The target is U2 small nuclear ribonucleoprotein B from Hexamita inflata.

Target sequence: MSTNTAYLKNLPMNVKANELKELLMCIAEQYGPVIEIVVKRNNRSTQAFVTFASFKDLDAFLAQKTIEIDDNVVIIERSKANSSVVKV

Starting binder: NPLSPAEARRARERVERQIRRDEQSFNNLIAHYENGEISPEFLERALRRFSVLEKRMRKRKDKGAVPDDAADRFLRMIDFLKSEIERILAQ

Predicted structure:
């Protein structure tokens, strides 16, 4: 399984989760093959996890530091293996 | 419904930034391909991605969310990038 995951925060709250997933796939695939995108939303925030097949492509994506979706500046950070912790 | 001058200026700036990012991403994609680091399948996925971006920009243009000239510049750029990928894949 892949451990090459980026964490995205400050995603727009007014865009449907499935539309965000499509947009994020479109953006992220510019850097390399994407294995999985998970969008997580609560009443205060929308976050996402984007997993690449290759750490090199993850690094290129992280180098952008931010992306824009509508009027939101989305922050890109390296995920600290949060998905492996969830598997209890 | 029509964009104010300020809204139009902001939308043009966002489109210009997106154009620069997509062109840079394309250049990186081609460099990786020429270095043997990615397969032709990756270029085919890029064509699909650009088609999604094209569809979204046409929708935003139709709704008046982006000035026509900025949207058309973006769409022309996408068409060029797709054509370049198609040329490379045809080799």
């Amino acid at each position: 399984m892949s451990t090459n995951t980026a964490y995205l925060k400050n995603l727009p709250m007014n865009v449907k989760a499935n539309e965000l997933k499509e947009l994020l796939m479109c953006i992220a695939e510019q850097y390399g093959p994407v294995i999985e995108i998970v969008v997580k939303r609560n009443n205060r925030s929308t976050q996402a996890f984007v997993t690449f097949a290759s750490f090199k492509d993850l690094d290129a994506f992280l180098a952008q530091k931010t992306i824009e979706i509508d009027d939101n500046v989305v922050i890109i950070e390296r995920s600290k293996a949060n998905s492996s912790v969830v598997k209890v | 419904n029509p964009l104010s001058p300020a809204e139009a200026r902001r939308a043009r700036e966002r489109v210009e930034r997106q154009i620069r990012r997509d062109e840079q991403s394309f250049n990186n994609l081609i460099a990786h391909y020429e270095n043997g680091e990615i397969s032709p399948e990756f270029l085919e996925r890029a064509l699909r991605r650009f088609s999604v971006l094209e569809k979204r920009m046409r929708k935003r243009k139709d709704k008046g969310a982006v000035p026509d000239d900025a949207a058309d510049r973006f769409l022309r750029m996408i068409d060029f990038l797709k054509s370049e990928i198609e040329r490379i894949l045809a080799q």

Nothing here is measured at the bench: every structure and every effect on binding is a model's prediction.

## Mutant 1: R17E

We begin in the binder's first helix with R17E, which scores below the starting design. The mutation reverses a charge, from positive to negative. Neither version can be placed on the target with confidence, so we have no contacts to explain the drop. The starting design remains our incumbent, the best design so far.

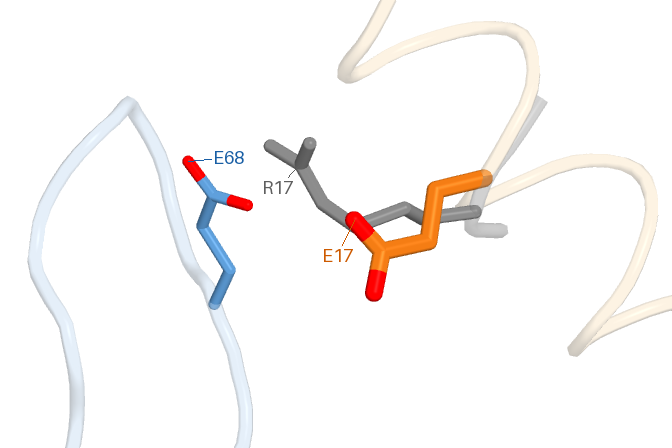
R17E near target E68, with the old side chain in gray, the new one in orange and the target residue in blue. Dashes in these pictures mark polar contacts in a single prediction; only those that persist from model to model count as bonds in the text.

## Mutant 2: R17M

At the same position, R17M scores about level with the incumbent. Methionine removes the charge and keeps a long, flexible side chain. The binder's placement is still uncertain, so we can say only that losing this charge seems easier to tolerate than reversing it. We keep R17.

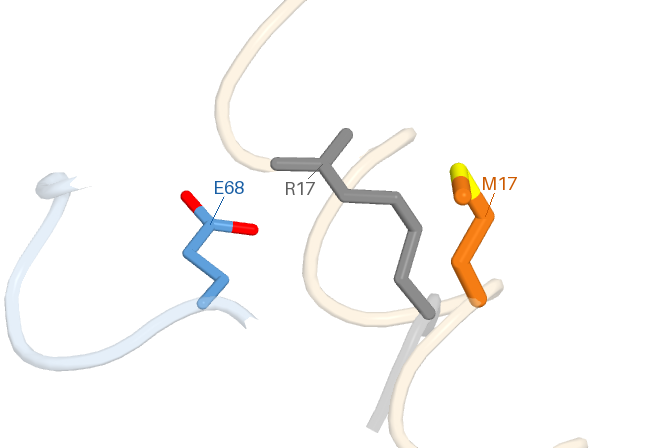
R17M, shown with target E68.

## Mutant 3: F42R

Now we move to the second helix with F42R, and the predicted effect is positive. For the first time, the binder settles into a well-defined position on the target. Yet the new arginine only grazes target Q30, which hardly explains the gain. Perhaps a polar, flexible side chain suits this spot better than an oily ring. This mutant becomes the incumbent.

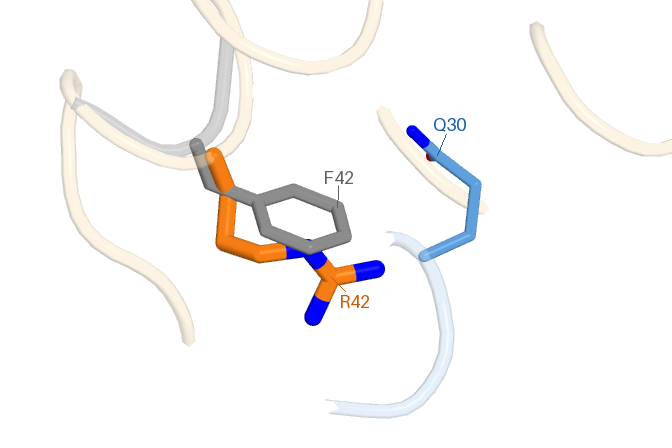
F42R beside target Q30, with the old binder laid onto the new pose.

## Mutant 4: R56K

Further along the second helix, R56K scores far below the incumbent. Binder R56 rests against target V15 and forms a salt bridge with target D70, both in loops. With lysine, the model can no longer place the binder reliably. The charge is unchanged, so the side chain's shape or hydrogen-bonding geometry probably matters here.

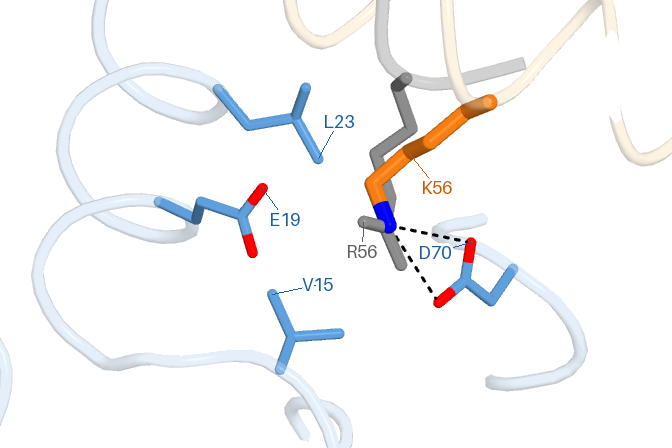
R56K among target V15, E19, L23 and D70.

## Mutant 5: R56Q

What about R56Q? The predicted effect is strongly negative, and the binder again has no dependable placement. Glutamine can donate hydrogen bonds, but it apparently cannot stand in for arginine against target V15 and D70. Being polar does not seem to be enough, and R56 stays.

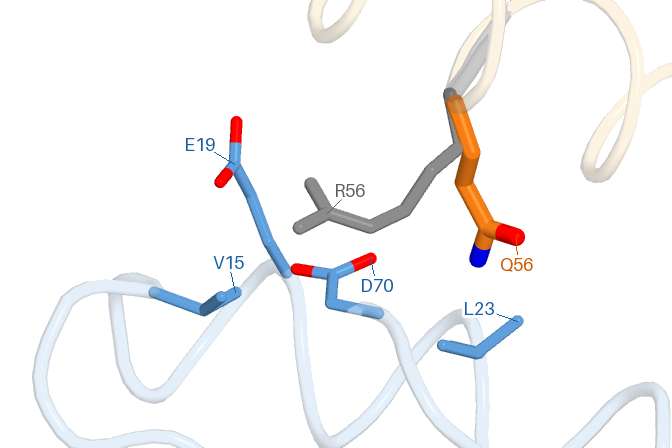
R56Q laid onto the earlier design's pose, with target V15, E19, L23 and D70.

## Mutant 6: K55F

One residue earlier, K55F scores far below the incumbent. The binder's lysine makes a salt bridge with E22 on a target helix, and with phenylalanine the whole arrangement becomes uncertain. A plausible reading is that the ring deprives the glutamate of its partner while setting a bulky, nonpolar group beside the charge.

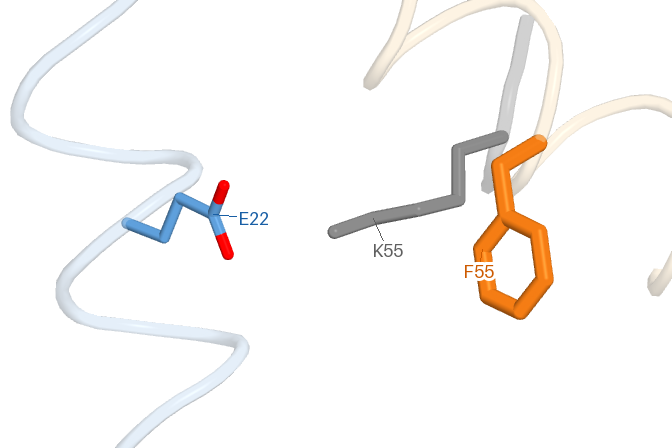
K55F next to target E22.

## Mutant 7: R21L

Back in the first helix, the predicted effect of R21L is neutral. In this incumbent, binder R21 only brushes target E68, and leucine makes no lasting contact with the target. There seems to be little to lose and nothing gained, so we leave the arginine in place.

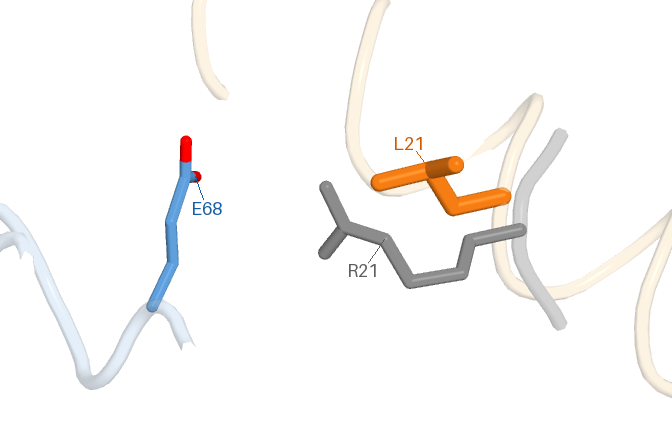
R21L, drawn with target E68.

## Mutant 8: R56N

We return to position 56 with R56N, which scores below the incumbent. The arrangement that holds arginine against target V15 and D70 gives way to an uncertain one. Asparagine may fit poorly between those two partners, though the contacts don't tell us why it costs less than lysine or glutamine.

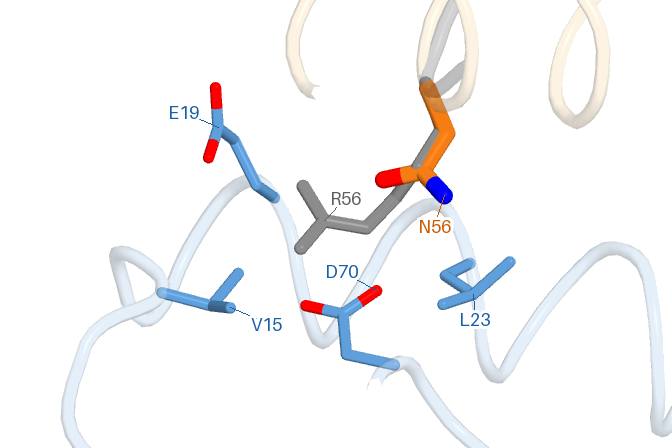
R56N superimposed on the earlier design's pose, alongside target V15, E19, L23 and D70.

## Mutant 9: V52K

For V52K, in the second helix, the predicted effect is negative. The binder's valine nestles against E22, L23 and C26 on the target helix, while the lysine mutant finds no convincing position. You might expect lysine to pair with E22, but L23 and C26 make this patch largely nonpolar, and a long, charged side chain is probably hard to accommodate.

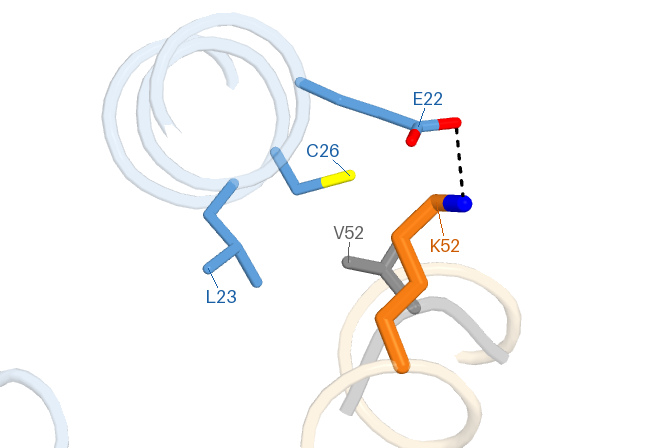
V52K facing target E22, L23 and C26.

## Mutant 10: K59H

Next comes K59H, toward the far end of the second helix, and it scores below the incumbent. Binder K59 forms a salt bridge with target E19; with histidine, the docking becomes unreliable. It is tempting to blame the lost charge, since histidine is mostly neutral, but this mutation also introduces a ring and cannot separate the two effects.

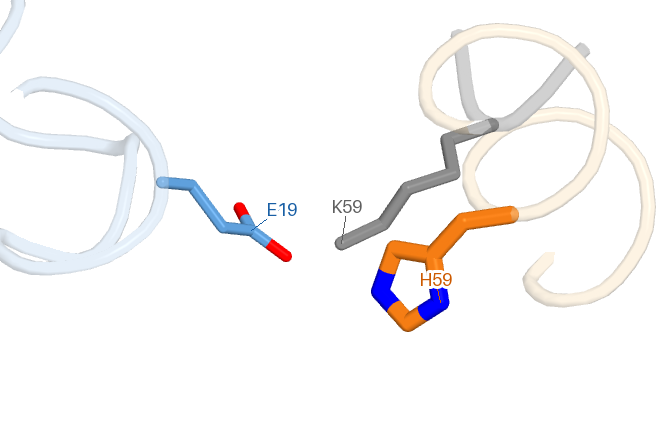
K59H near target E19.

## Mutant 11: R45K

The conservative mutation R45K scores about the same as the incumbent. From the second helix, binder R45 leans on target E29, whereas the lysine mutant has a backbone hydrogen bond to target Q30. The charge is preserved, and backbone bonds need no particular side chain, which may explain the even result. We keep R45.

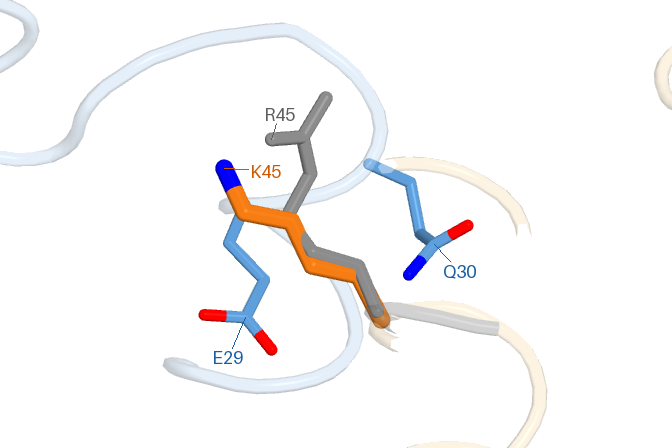
R45K with target E29 and Q30.

## Mutant 12: K59N

With K59N, the predicted effect is neutral. The salt bridge to target E19 disappears, and asparagine makes no persistent contact in its place. So that bridge looks dispensable in this incumbent, and lost charge alone cannot account for K59H. Histidine's bulk or shape is the likelier problem there. The incumbent keeps its lysine.

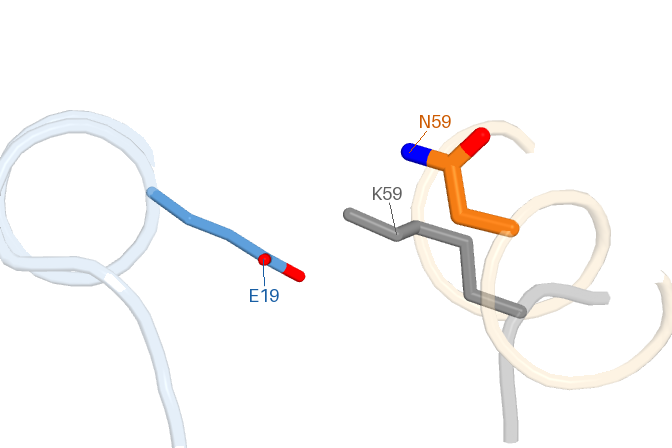
K59N beside target E19.

## Mutant 13: V52Y

V52Y puts an aromatic ring at position 52 and scores below the incumbent. Where valine fits against target E22, L23 and C26, tyrosine leaves the binder without a trustworthy placement. Lysine and tyrosine differ in chemistry, but both are much larger than valine, which suggests that space between these helices is tight.

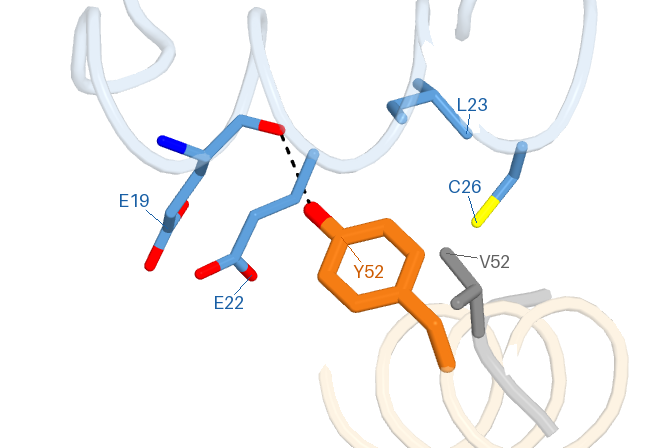
V52Y among target E19, E22, L23 and C26.

## Mutant 14: L53E

Next door, L53E scores roughly even with the incumbent. The binder's leucine makes only glancing contact with target L23, and glutamate has no consistent partner on the target. Neighbors in a helix point in different directions, so position 53 can apparently take a charge with little disturbance to the interface. The mutation is not carried forward.

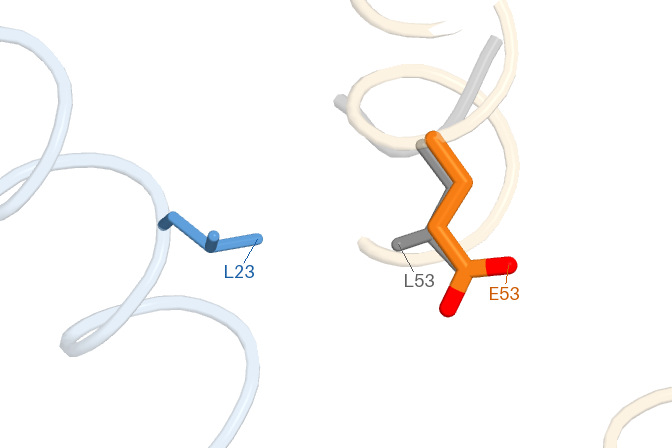
L53E, shown with target L23.

## Mutant 15: R49L

One helical turn earlier, R49L scores far above the incumbent. Binder R49 lies against target C26 and Q30; leucine keeps both contacts and adds target I27. Elsewhere, binder R42 now presses against target Q30 and hydrogen-bonds to it.

Why might this help so much? C26 and I27 offer a hydrophobic surface, and leucine can cover it without the cost of partly burying a charge. That may let the helices seat more snugly, bringing R42 into play. Our new incumbent carries F42R and R49L.

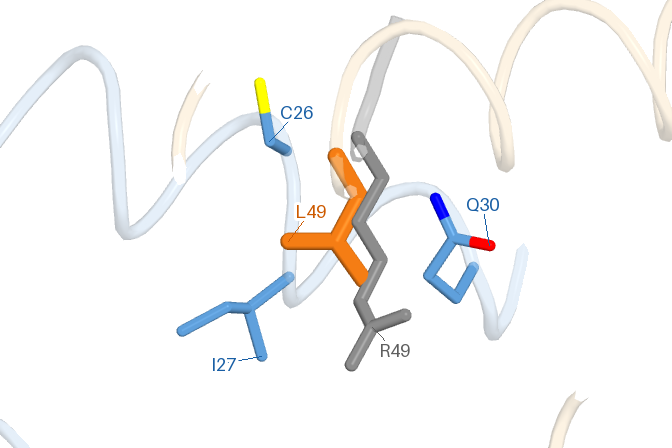
R49L against target C26, I27 and Q30.

## Mutant 16: R14K

In the first helix, R14K has a negative predicted effect. Binder R14 both lies against D71, in a target loop, and forms a salt bridge with it. Lysine keeps the bridge but loses the packing, so arginine's broad, flat end group seems to contribute something beyond charge. R14 stays.

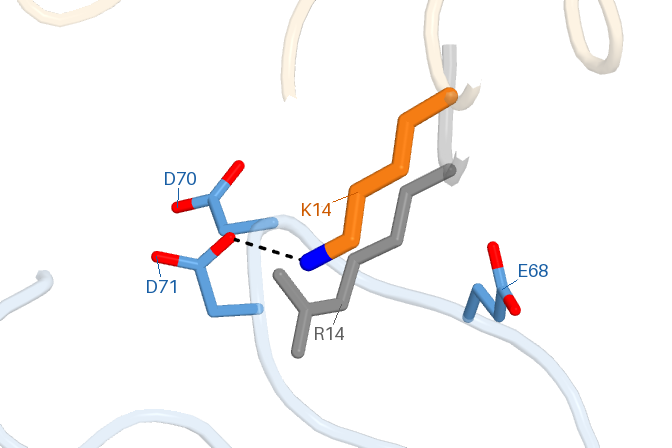
R14K near target E68, D70 and D71.

## Mutant 17: R48P

R48P, within the second helix, scores far below the incumbent. Binder R48 forms a salt bridge with target E29, while proline holds no stable contact. The binder also shifts, losing R14's packing against target D71, R21's salt bridge with target E68 and R42's hydrogen bond to target Q30. Proline lacks the backbone hydrogen that a helix relies on, so a distorted helix could explain why the damage spreads so far.

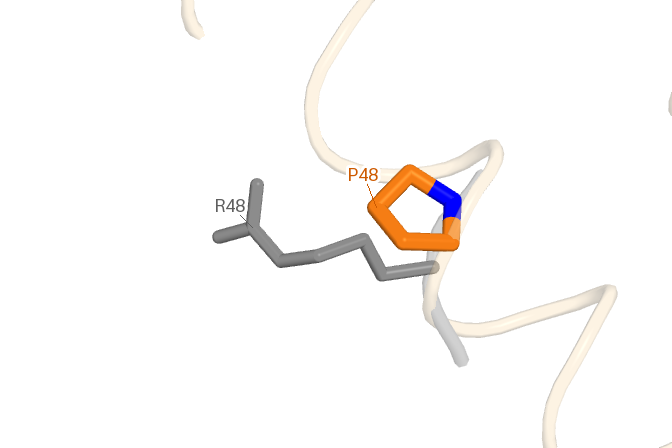
R48P with the old binder laid onto the new pose and no target residue close enough to draw.

## Mutant 18: R56H

Now take R56H: the predicted effect is positive. In the incumbent, binder R56 touches target V15 and L23 and forms salt bridges with target E19 and D70. Histidine keeps the V15 contact, sits against D70 and hydrogen-bonds to it. Meanwhile, binder K59 gains packing against target E19.

Giving up those salt bridges may be worthwhile because a compact, rigid ring fits neatly between V15 and D70, in a way that lysine, glutamine and asparagine do not. Bear in mind that those mutants lack R49L, so the comparison is imperfect. We keep R56H.

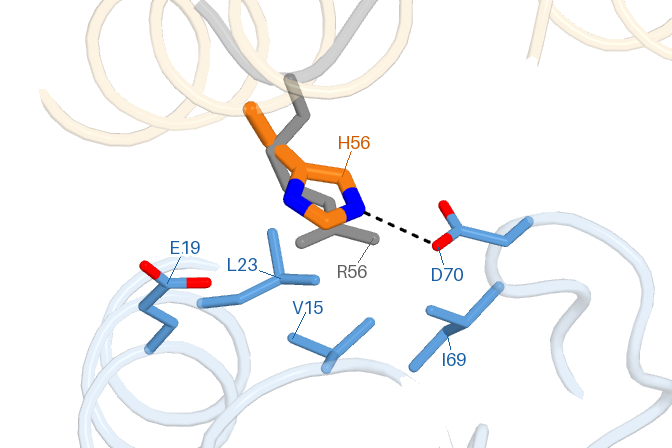
R56H surrounded by target V15, E19, L23, I69 and D70.

## What this target wants

The best design overall carries F42R, R49L and R56H. It scores far above the start, and its interface is predicted with confidence.

Final binder: NPLSPAEARRARERVERQIRRDEQSFNNLIAHYENGEISPERLERALRLFSVLEKHMRKRKDKGAVPDDAADRFLRMIDFLKSEIERILAQ

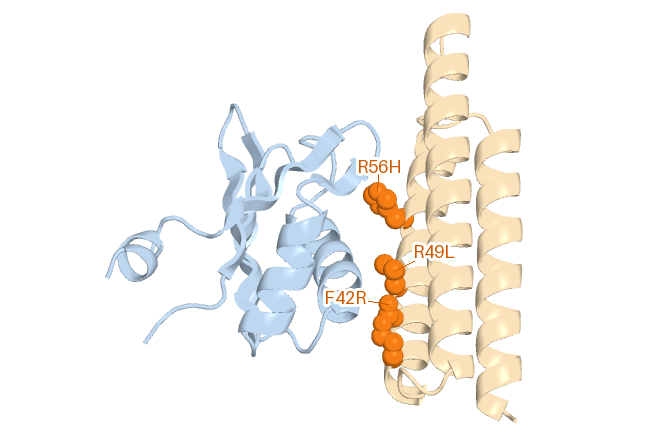
The whole final complex, with the target in pale blue, the binder in pale orange and the side chains changed by F42R, R49L and R56H as orange spheres.

The predictions favor a small hydrophobic center surrounded by polar and positively charged residues. The binder's second helix supplies that center: L49 covers target C26, I27 and Q30, and V52 fits against target E22, L23 and C26. Aliphatic side chains suit both positions, and 52 appears to need a small one. On one side, binder position 56 does best with histidine, which combines packing on target V15 with a hydrogen bond to target D70. On the other, position 42 favors arginine over phenylalanine, next to target Q30.

Around this center, basic binder residues meet the target's acidic ones. On the second helix, R45 and R48 engage target E29, K55 pairs with E22, K59 with E19, and R60 with D70 and D71. On the first, R14 pairs with target D71, and R17 and R21 with E68. The case for keeping a residue is clearest for R14, K55 and, with the caveat that proline also affects the backbone, R48. Positions 21, 45, 53 and 59 each tolerate a substitution in an earlier incumbent, and R60 is untested.

For predicted binding, then, avoid large side chains at binder position 52, proline within the second helix, an oily ring at 55, histidine at 59 and probably an acid at 17. And don't assume that lysine can replace arginine: at 14 and 56, the predictions appear to depend on a side chain's shape even when its charge is preserved.